Engineer: The target is a bifunctional inhibitor/plant lipid transfer protein/seed storage helical domain-containing protein from Oleaceae.

Target sequence: MSQVFVGNPGEAIACNQVHSSLRPCLEYLHGKGGSPPAACCKCNGLNILSKMINQSKRQEKQTFCKCIKTAASRAKFKANKSGQLPGKCGVKIAVPISPTIDCRK

Starting nanobody, numbered sequentially along the chain: QVQLQESGGGLVQAGSSLRLACAATGSTSGILQMGWYRQAPGKQRGMVAIIISGRFTDYADSVKGRFTISRDNAKNTVYLQMNSLKPEDTATYYCHAREPSGGIDSGADYDYWGQGTQVTVSS

Predicted complex (target, then binder):
């Protein structure tokens, strides 16, 4: 594994991107409303997050997965909302949005 | 502080090409996303193309296959190559940059906009 991935700038950059894409979704993920706001689903939200993850290589996907897992745990996403979110935004994401996912897969 | 300066707009005939440039200056090390938005009179500003971390791109459906976004990291400059221009592409084109900072519920996102450059495509 290259030095880039050892407690490293690449991981911090990836997590900043994940945080930016999920921040507009926090109200929905905490249980407010029946559907995510437009900003959560659109170009700075889940739409771009899905494209980043789906276009990334296995190692990058694992890094994005760890960022998502940590964000979901720290911000206490409601499991039913985070599970529904990709479908509510009309996107498919190769990594589940969950605090309990196994990022080795 | 980040400043964005667009250039490369103009009046062209349908079918022509233009290349827009957006130079970013100031404290740019935290900028992770740059892109182009456009606004025609009476319309809302809409996404045209974005590039994240210098490699992940997305495009509006109406421009896919015709427009290409790219980045020159050494110059902190993002380009929009616009080929096969149509009258429907007539708009003010704005450069946008986004700087994410901090954690999921304790952080913020900072957005920066250029002044816009006019692209007019005549038939």
């Amino acid at each position: 594994m290259s030095q880039v991935f050892v407690g490293n700038p690449g991981e911090a950059i990836a997590c900043n991107q994940v945080h930016s894409s999920l921040r507009p979704c926090l109200e929905y993920l905490h249980g407010k409303g029946g559907s995510p706001p437009a900003a959560c689903c659109k170009c700075n939200g889940l739409n771009i997050l899905s494209k980043m993850i789906n276009q990334s290589k296995r190692q990058e996907k694992q890094t994005f997965c760890k960022c998502i897992k940590t964000a979901a745990s720290r911000a206490k996403f409601k499991a039913n909302k985070s599970g529904q979110l990709p479908g509510k935004c009309g996107v498919k994401i190769a990594v589940p949005i969950s605090p309990t996912i196994d990022c080795r897969k | 502080q980040v400043q964005l300066q667009e250039s490369g707009g103009g009046l062209v005939q349908a079918g022509s090409s233009l290349r827009l440039a957006c130079a970013a200056t100031g404290s740019t090390s935290g900028i992770l996303q740059m892109g182009w938005y456009r606004q025609a009179p009476g319309k809302q500003r809409g996404m045209v193309a974005i590039i994240i971390s210098g490699r992940f791109t997305d495009y509006a459906d109406s421009v896919k296959g015709r427009f290409t976004i790219s980045r020159d990291n050494a110059k902190n400059t993002v380009y929009l190559q616009m080929n096969s221009l149509k009258p429907e592409d007539t708009a003010t084109y704005y450069c946008h940059a986004r700087e994410p900072s901090g954690g999921i519920d304790s952080g913020a996102d900072y957005d920066y906009w250029g002044q816009g450059t006019q692209v007019t495509v005549s038939s």

Analyst: All structures and binding effects here are computed, so experiments could show something different.

Engineer: What does Asp109→Ser do in the binder's CDR3?

Analyst: Predicted affinity falls, so the starting design remains the parent. Serine keeps the hydrogen bond to target Ser20 but cannot form aspartate's salt bridge with target Arg23. Binder Ala108 also loses its backbone hydrogen bond to that arginine. Which loss matters is unclear.

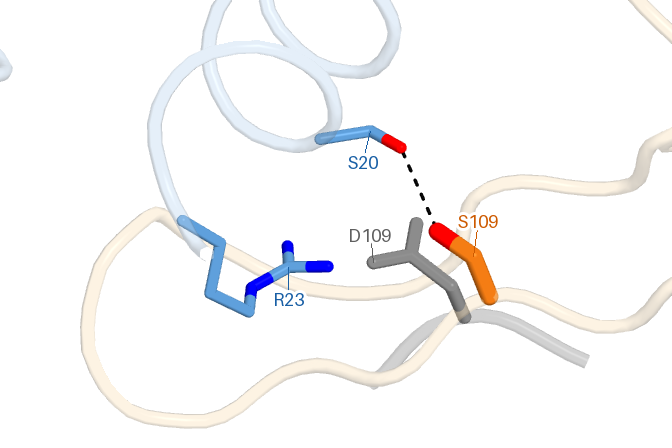
Asp109→Ser beside target Ser20 and Arg23, with the old side chain gray, the new one orange and target residues blue. Throughout, dashed lines are the polar contacts of just the one model drawn; only those that persist from model to model count as bonds in the text.

Engineer: What about Leu32→Asn in CDR1, with Gly103→Asp and Asp105→Leu in CDR3?

Analyst: Predicted affinity rises, and this becomes the parent. Asn32 trades leucine's packing for a hydrogen bond to target Gln17. Asp103 adds a salt bridge to target Arg74, while Leu105 rests against Arg74 and Ala75, which aspartate only grazed. The acid seems better placed at 103, though no substitution can be credited alone.

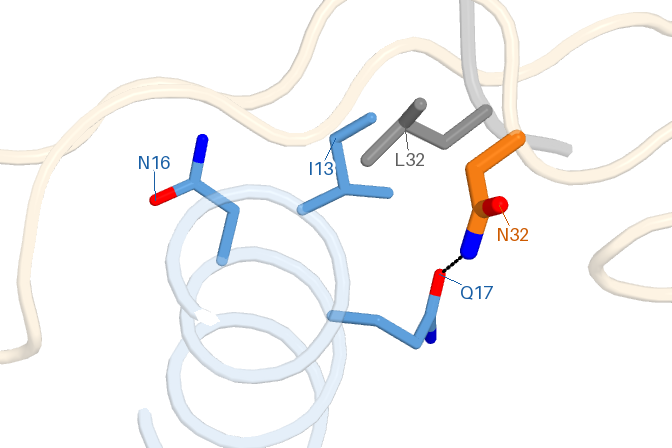
Leu32→Asn beside target Ile13, Asn16 and Gln17.

Engineer: And Asp109→Val on this parent?

Analyst: It is predicted to be tolerated, with no real change, so the parent keeps aspartate. Valine gives up the bonds to target Ser20 and Arg23, but binder Arg55 and Ile104 gain backbone-mediated hydrogen bonds that may compensate. The salt bridge appears dispensable in this setting.

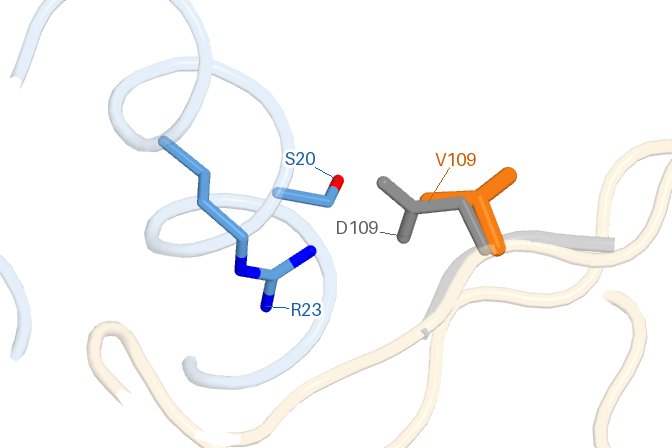
Asp109→Val beside target Ser20 and Arg23.

Engineer: Suppose Asn32→Leu and Leu105→Asp come with Pro100→Phe in CDR3.

Analyst: That is expected to hurt, and the parent stays. Leu32 cannot hydrogen-bond to target Gln17, and Phe100 leaves Gln17 for His19 and Ser20. Asp105 swaps packing for a salt bridge with target Arg74. In CDR2, Ile52 and Phe56 both lose some packing, so the cost may be spread out.

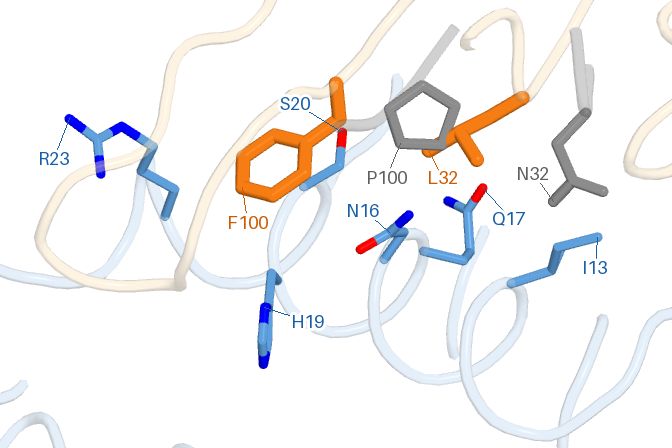
Pro100→Phe and Asn32→Leu near target Asn16, Gln17, His19 and Ser20.

Engineer: What if Asn32→Leu and Pro100→Phe come with Ile104→Leu instead?

Analyst: Predicted affinity falls sharply, so none is kept. Binder Ile104, in CDR3, nestles among the target's helical His19, Leu22, Arg23, Leu26, Ala71, Arg74 and Ala75. Leucine branches farther from the backbone and reaches Phe77, losing Arg74, Ala75 and the backbone bond to His19. Comparison with the previous design suggests shape matters here, although position 105 also differs.

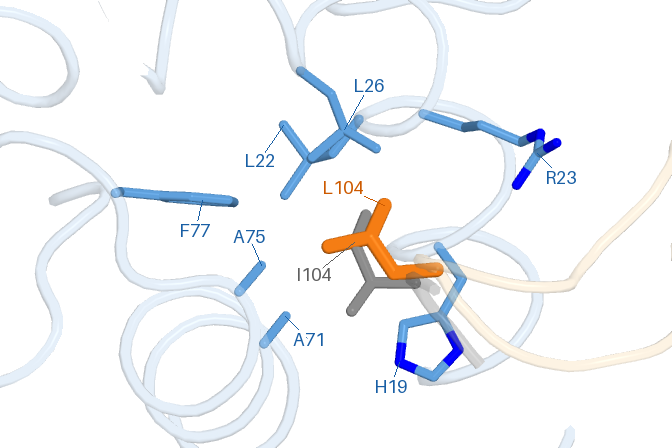
Ile104→Leu among target His19, Leu22, Arg23, Leu26, Ala71, Ala75 and Phe77.

Engineer: How does Ile52→Val fare in CDR2?

Analyst: It is predicted to be advantageous and is carried forward. Valine still packs against target Gln17 and Ile48 but lets go of Met52. Framework Met47 now meets target Cys43, and binder Thr57 moves its backbone hydrogen bond from target Gln55 to Lys51. The smaller side chain may let this face settle more comfortably.

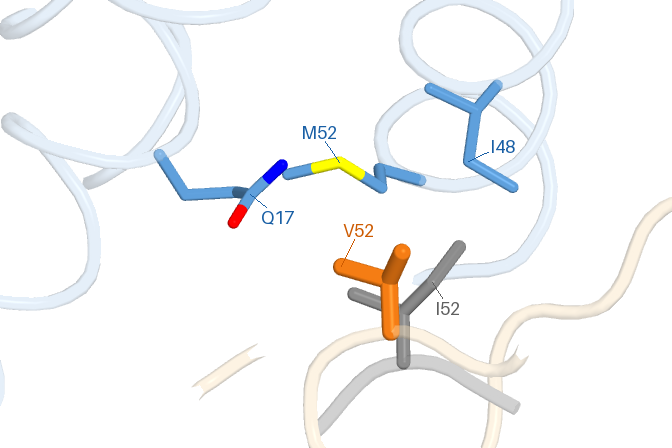
Ile52→Val beside target Gln17, Ile48 and Met52.

Engineer: What about Ile50→Asp and Asp58→His in CDR2, plus Ile104→Gly?

Analyst: The set is predicted to be severely damaging and is dropped. The binder shifts, and Asp50 holds no lasting contact where isoleucine lay against target Ile48. His58 packs on target Ile48 and Lys51 but forfeits the Lys51 salt bridge and the hydrogen bond to Asn47. Gly104 has no side chain to fill the hydrophobic patch. Any of these could contribute.

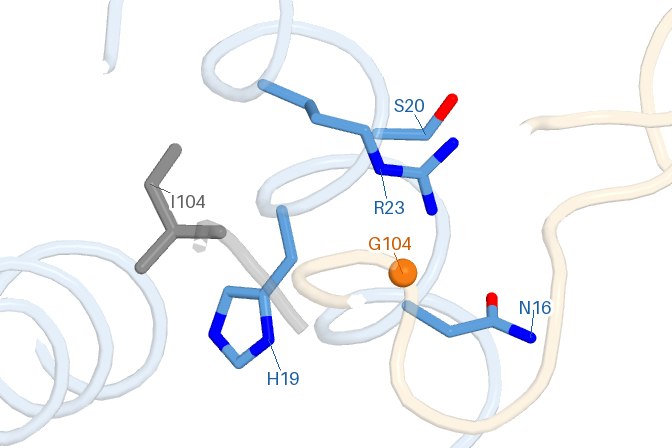
Ile104→Gly near target Asn16, His19, Ser20 and Arg23, with the old binder laid onto the new pose.

Engineer: And Gln33→Asn in CDR1, Ser53→Gly in CDR2 and Arg98→Lys in CDR3?

Analyst: Together they are expected to help, giving a new parent. The shorter Asn33 keeps the hydrogen bond to target Asn44 and adds one to Gln17, as binder Asn32 loses its own. Lys98 packs against Asn44, which arginine only brushed. Gly53 lightly meets target Val4 and Phe5, where serine had no stable contact, and binder Asn32, Val52 and Phe56 all gain packing on Phe5. Glycine may make room for that target loop, but its effect isn't isolated.

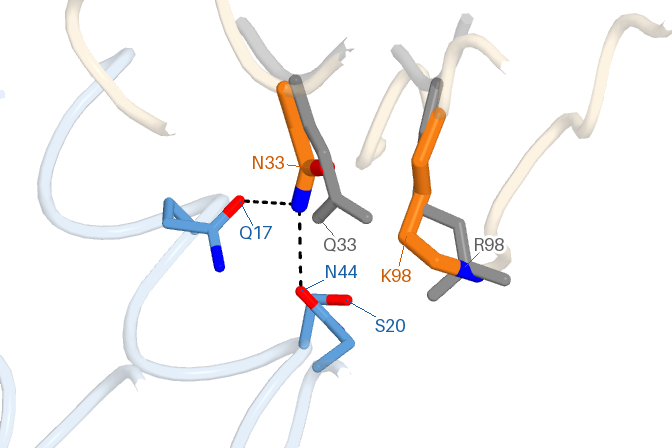
Gln33→Asn and Arg98→Lys near target Gln17, Ser20 and Asn44.

Engineer: What follows from Asn33→Ser, Val52→Ile and Ile104→Leu?

Analyst: Predicted affinity drops steeply, and the parent stands. The pose moves, and Ser33, perhaps too short, bonds to neither target Gln17 nor Asn44. Ile52 gains target Met52 at the expense of Phe5 and Ile48. Leu104 again reaches target Phe77 while losing Ala75, and this time Ala71 too.

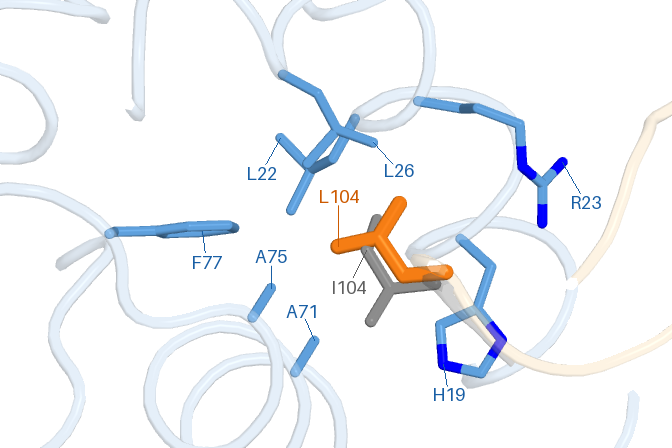
Ile104→Leu among target His19, Leu22, Arg23, Leu26, Ala71, Ala75 and Phe77.

Engineer: How about Val52→Leu and Phe56→Met in CDR2, with Ala108→Asp in CDR3?

Analyst: They are expected to hurt badly and are not kept. Binder Phe56 spans target Phe5, Met52, Gln55, Ser56 and Phe64, but methionine, lacking the broad ring, retains only Met52. Leu52 likewise touches only target Met52. Position 108 goes from grazing target Arg23 to no steady contact, so the lost CDR2 packing seems the likelier cause.

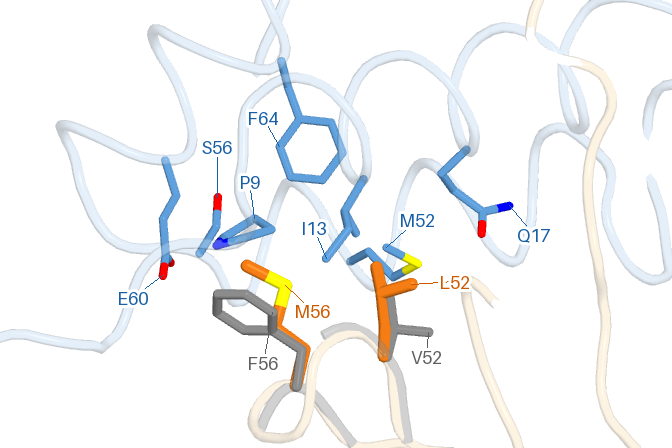
Phe56→Met and Val52→Leu near target Gln17, Met52, Ser56 and Phe64, with the old binder laid onto the new pose.

Engineer: What of Asn32→Trp, Phe56→Arg and Pro100→Asp?

Analyst: Predicted affinity falls drastically, so the parent is unchanged. The complex cannot be placed reliably, leaving no new contacts to interpret. Tryptophan might crowd target Phe5 and Ile13, where Asn32 sits, and the other substitutions put charges where nonpolar side chains packed, but that is conjecture.

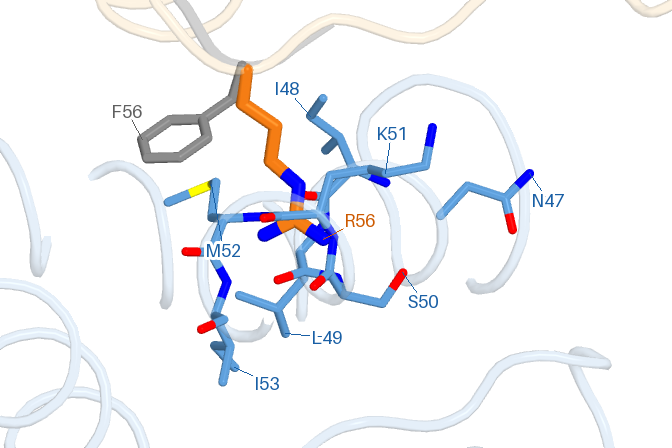
Phe56→Arg near target Ile48, Lys51 and Met52, with the variant laid onto the earlier design's pose.

Engineer: And Pro100→Leu alone?

Analyst: It is predicted to be damaging, so proline stays. Leucine keeps target Asn16 and Gln17 but loses Ser20. Binder Ile104 loses its backbone bond to target Arg23, and Val52 and Phe56 come off target Phe5. Proline's rigid ring may hold CDR3 in a shape that supports the wider interface.

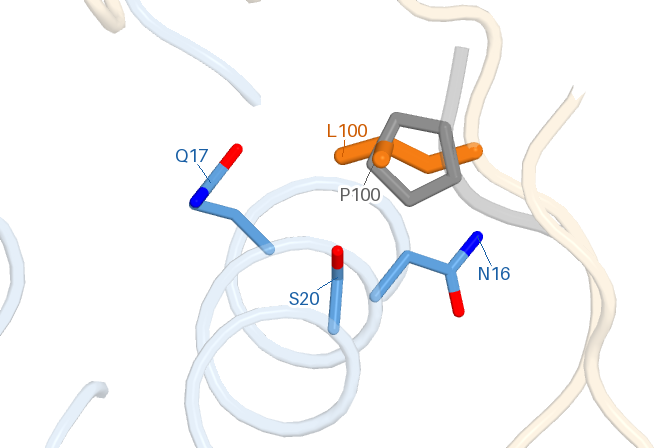
Pro100→Leu beside target Asn16, Gln17 and Ser20.

Engineer: What does Val52→Leu do by itself?

Analyst: Predicted affinity falls a long way, and valine stays. Leucine keeps target Ile48 and gains Met52 but loses Phe5 and Gln17. The binder shifts, breaking Asn33's bond to target Asn44 and Met47's contact with target Cys43. Since valine also outranks isoleucine, space here seems tight. This substitution could account for much of the earlier loss alongside Phe56→Met and Ala108→Asp.

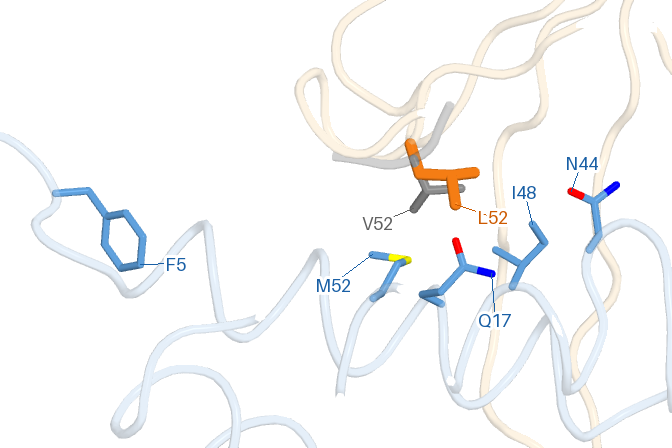
Val52→Leu near target Phe5, Gln17, Asn44, Ile48 and Met52.

Engineer: How does Asn33→Met do with Arg55→Val and Asp58→Trp in CDR2?

Analyst: The combination is predicted to be highly damaging and is set aside. Met33 loses the hydrogen bonds to target Gln17 and Asn44, Val55 the salt bridge to target Glu60, and Trp58 the one to target Lys51. Tryptophan does lie against target Cys43, Asn47, Ile48 and Lys51, but that packing apparently cannot repay the losses.

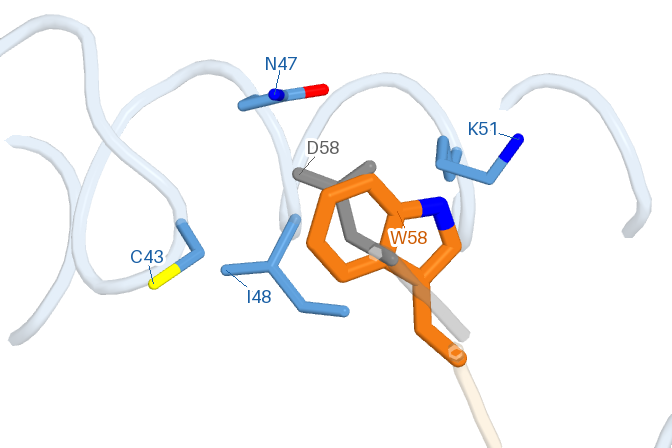
Asp58→Trp beside target Cys43, Asn47, Ile48 and Lys51.

Engineer: And Arg55→Lys, Pro100→Tyr and Ile104→Tyr?

Analyst: A large fall in affinity is predicted, so the parent holds. Lys55 preserves the salt bridge to target Glu60, making the tyrosines more suspect. Tyr100 hydrogen-bonds to target His19 but leaves Gln17 and Ser20. Tyr104 bonds to the backbone of target Ala71 but loses Leu22, Leu26 and Ala75. The pose shifts, perhaps to accommodate the rings.

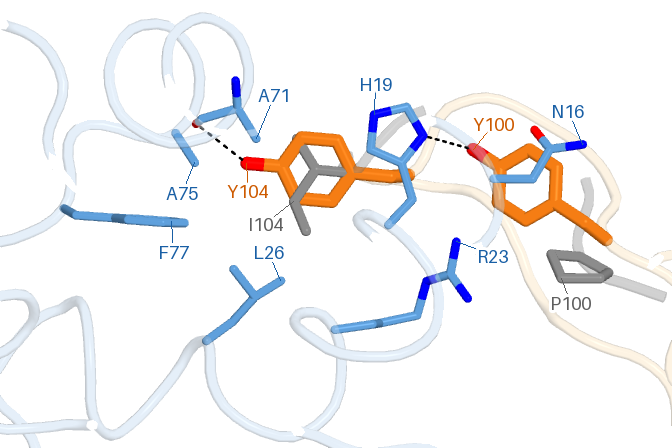
Ile104→Tyr and Pro100→Tyr near target Asn16, His19, Arg23, Leu26 and Ala71.

Engineer: What about Gly53→Ser, Phe56→Gly and Ala108→Gly?

Analyst: These are expected to hurt greatly, and none carries forward. No dependable pose emerges. Binder Gly53 and Ala108 only skim the target in the parent, so removing Phe56's ring from target Phe5, Met52 and Phe64 is a plausible cause, though not an isolated one.

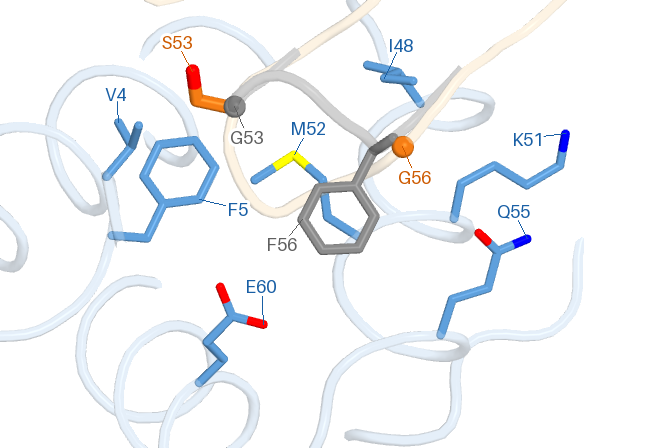
Phe56→Gly and Gly53→Ser near target Val4, Phe5, Met52 and Gln55, with the variant laid onto the earlier design's pose.

Engineer: Within CDR3, what do Lys98→Arg, Gly102→Asn and Gly107→Asp do?

Analyst: Predicted affinity falls markedly, and the parent remains. Arg98 trades packing on target Asn44 for a hydrogen bond to Ser20. Asn102 gains a backbone bond to target His19, while Asp107, like glycine, only brushes target Arg23. Binder Asn32, Val52 and Phe56 all lose target Phe5. Replacing flexible glycines may reshape the loop, but the local contacts don't explain so large a drop.

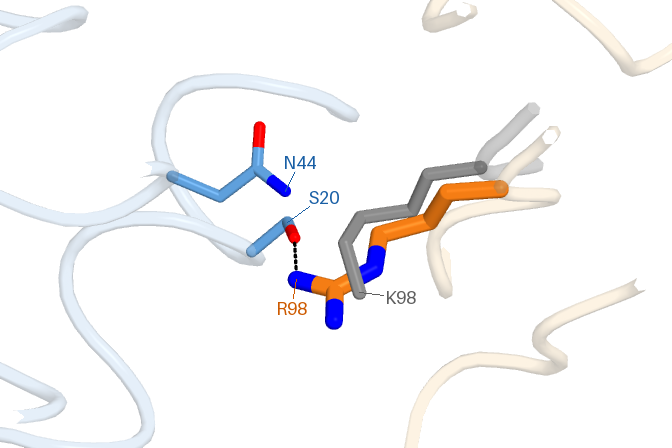
Lys98→Arg beside target Ser20 and Asn44.

Engineer: And Gly102→Ser, Ile104→Leu and Leu105→Asp?

Analyst: They are predicted to be strongly damaging and are discarded. Ser102 gains a backbone bond to target His19 as Leu104 loses one. Leu104 again exchanges target Ala75 for Phe77, and Asp105 gives up leucine's packing on Ala75. Contacts with target Phe5 disappear too. Every design containing Leu104 ranks far lower, though it never appears alone.

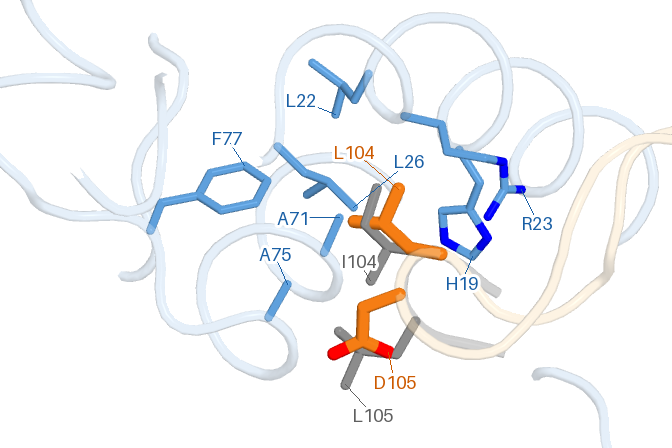
Ile104→Leu and Leu105→Asp near target His19, Arg23, Leu26, Ala71, Ala75 and Phe77.

Engineer: Which design is best overall?

Analyst: The current parent, with predicted affinity far above the start and a confidently modelled interface. It carries Leu32→Asn, Gln33→Asn, Ile52→Val, Ser53→Gly, Arg98→Lys, Gly103→Asp and Asp105→Leu.

Its sequence is: QVQLQESGGGLVQAGSSLRLACAATGSTSGINNMGWYRQAPGKQRGMVAIIVGGRFTDYADSVKGRFTISRDNAKNTVYLQMNSLKPEDTATYYCHAKEPSGDILSGADYDYWGQGTQVTVSS

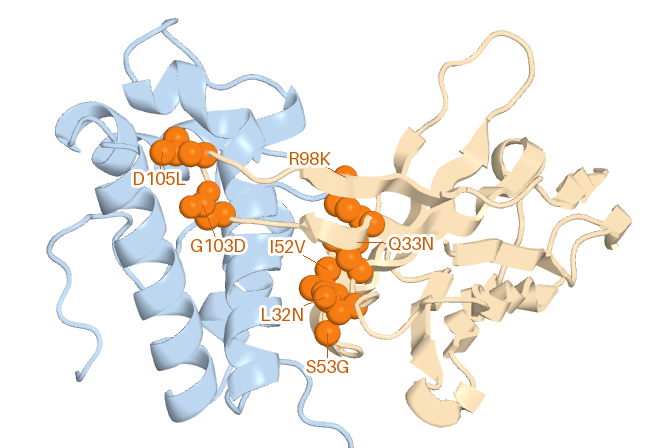
The whole final complex, with the target pale blue, the binder pale orange and side chains that differ from the start as orange spheres.

Engineer: What does this target want from a binder?

Analyst: The predictions favor well-fitted packing in two places. In CDR2, small Val52 and aromatic Phe56 gather around target Phe5, beside Ile50 on target Ile48. In CDR3, Ile104 fills the patch by target Leu22, Leu26 and Ala71, with Leu105 on Ala75 and rigid Pro100 against Asn16, Gln17 and Ser20.

Around these, they favor compact polar residues at binder positions 32 and 33, with Asn33 linking target Gln17 and Asn44, and complementary charges: Arg55 to target Glu60, Asp58 to target Lys51 and Asp103 to target Arg74. Most of these preferences rest on combined substitutions; Val52 and Pro100 have the most direct support, while the need for Asp109 is uncertain.

The predictions argue against enlarging position 52 or replacing Pro100 and, less directly, against removing the ring at 56, reshaping the side chain at 104, replacing Gly102 or trading salt bridges for bulk.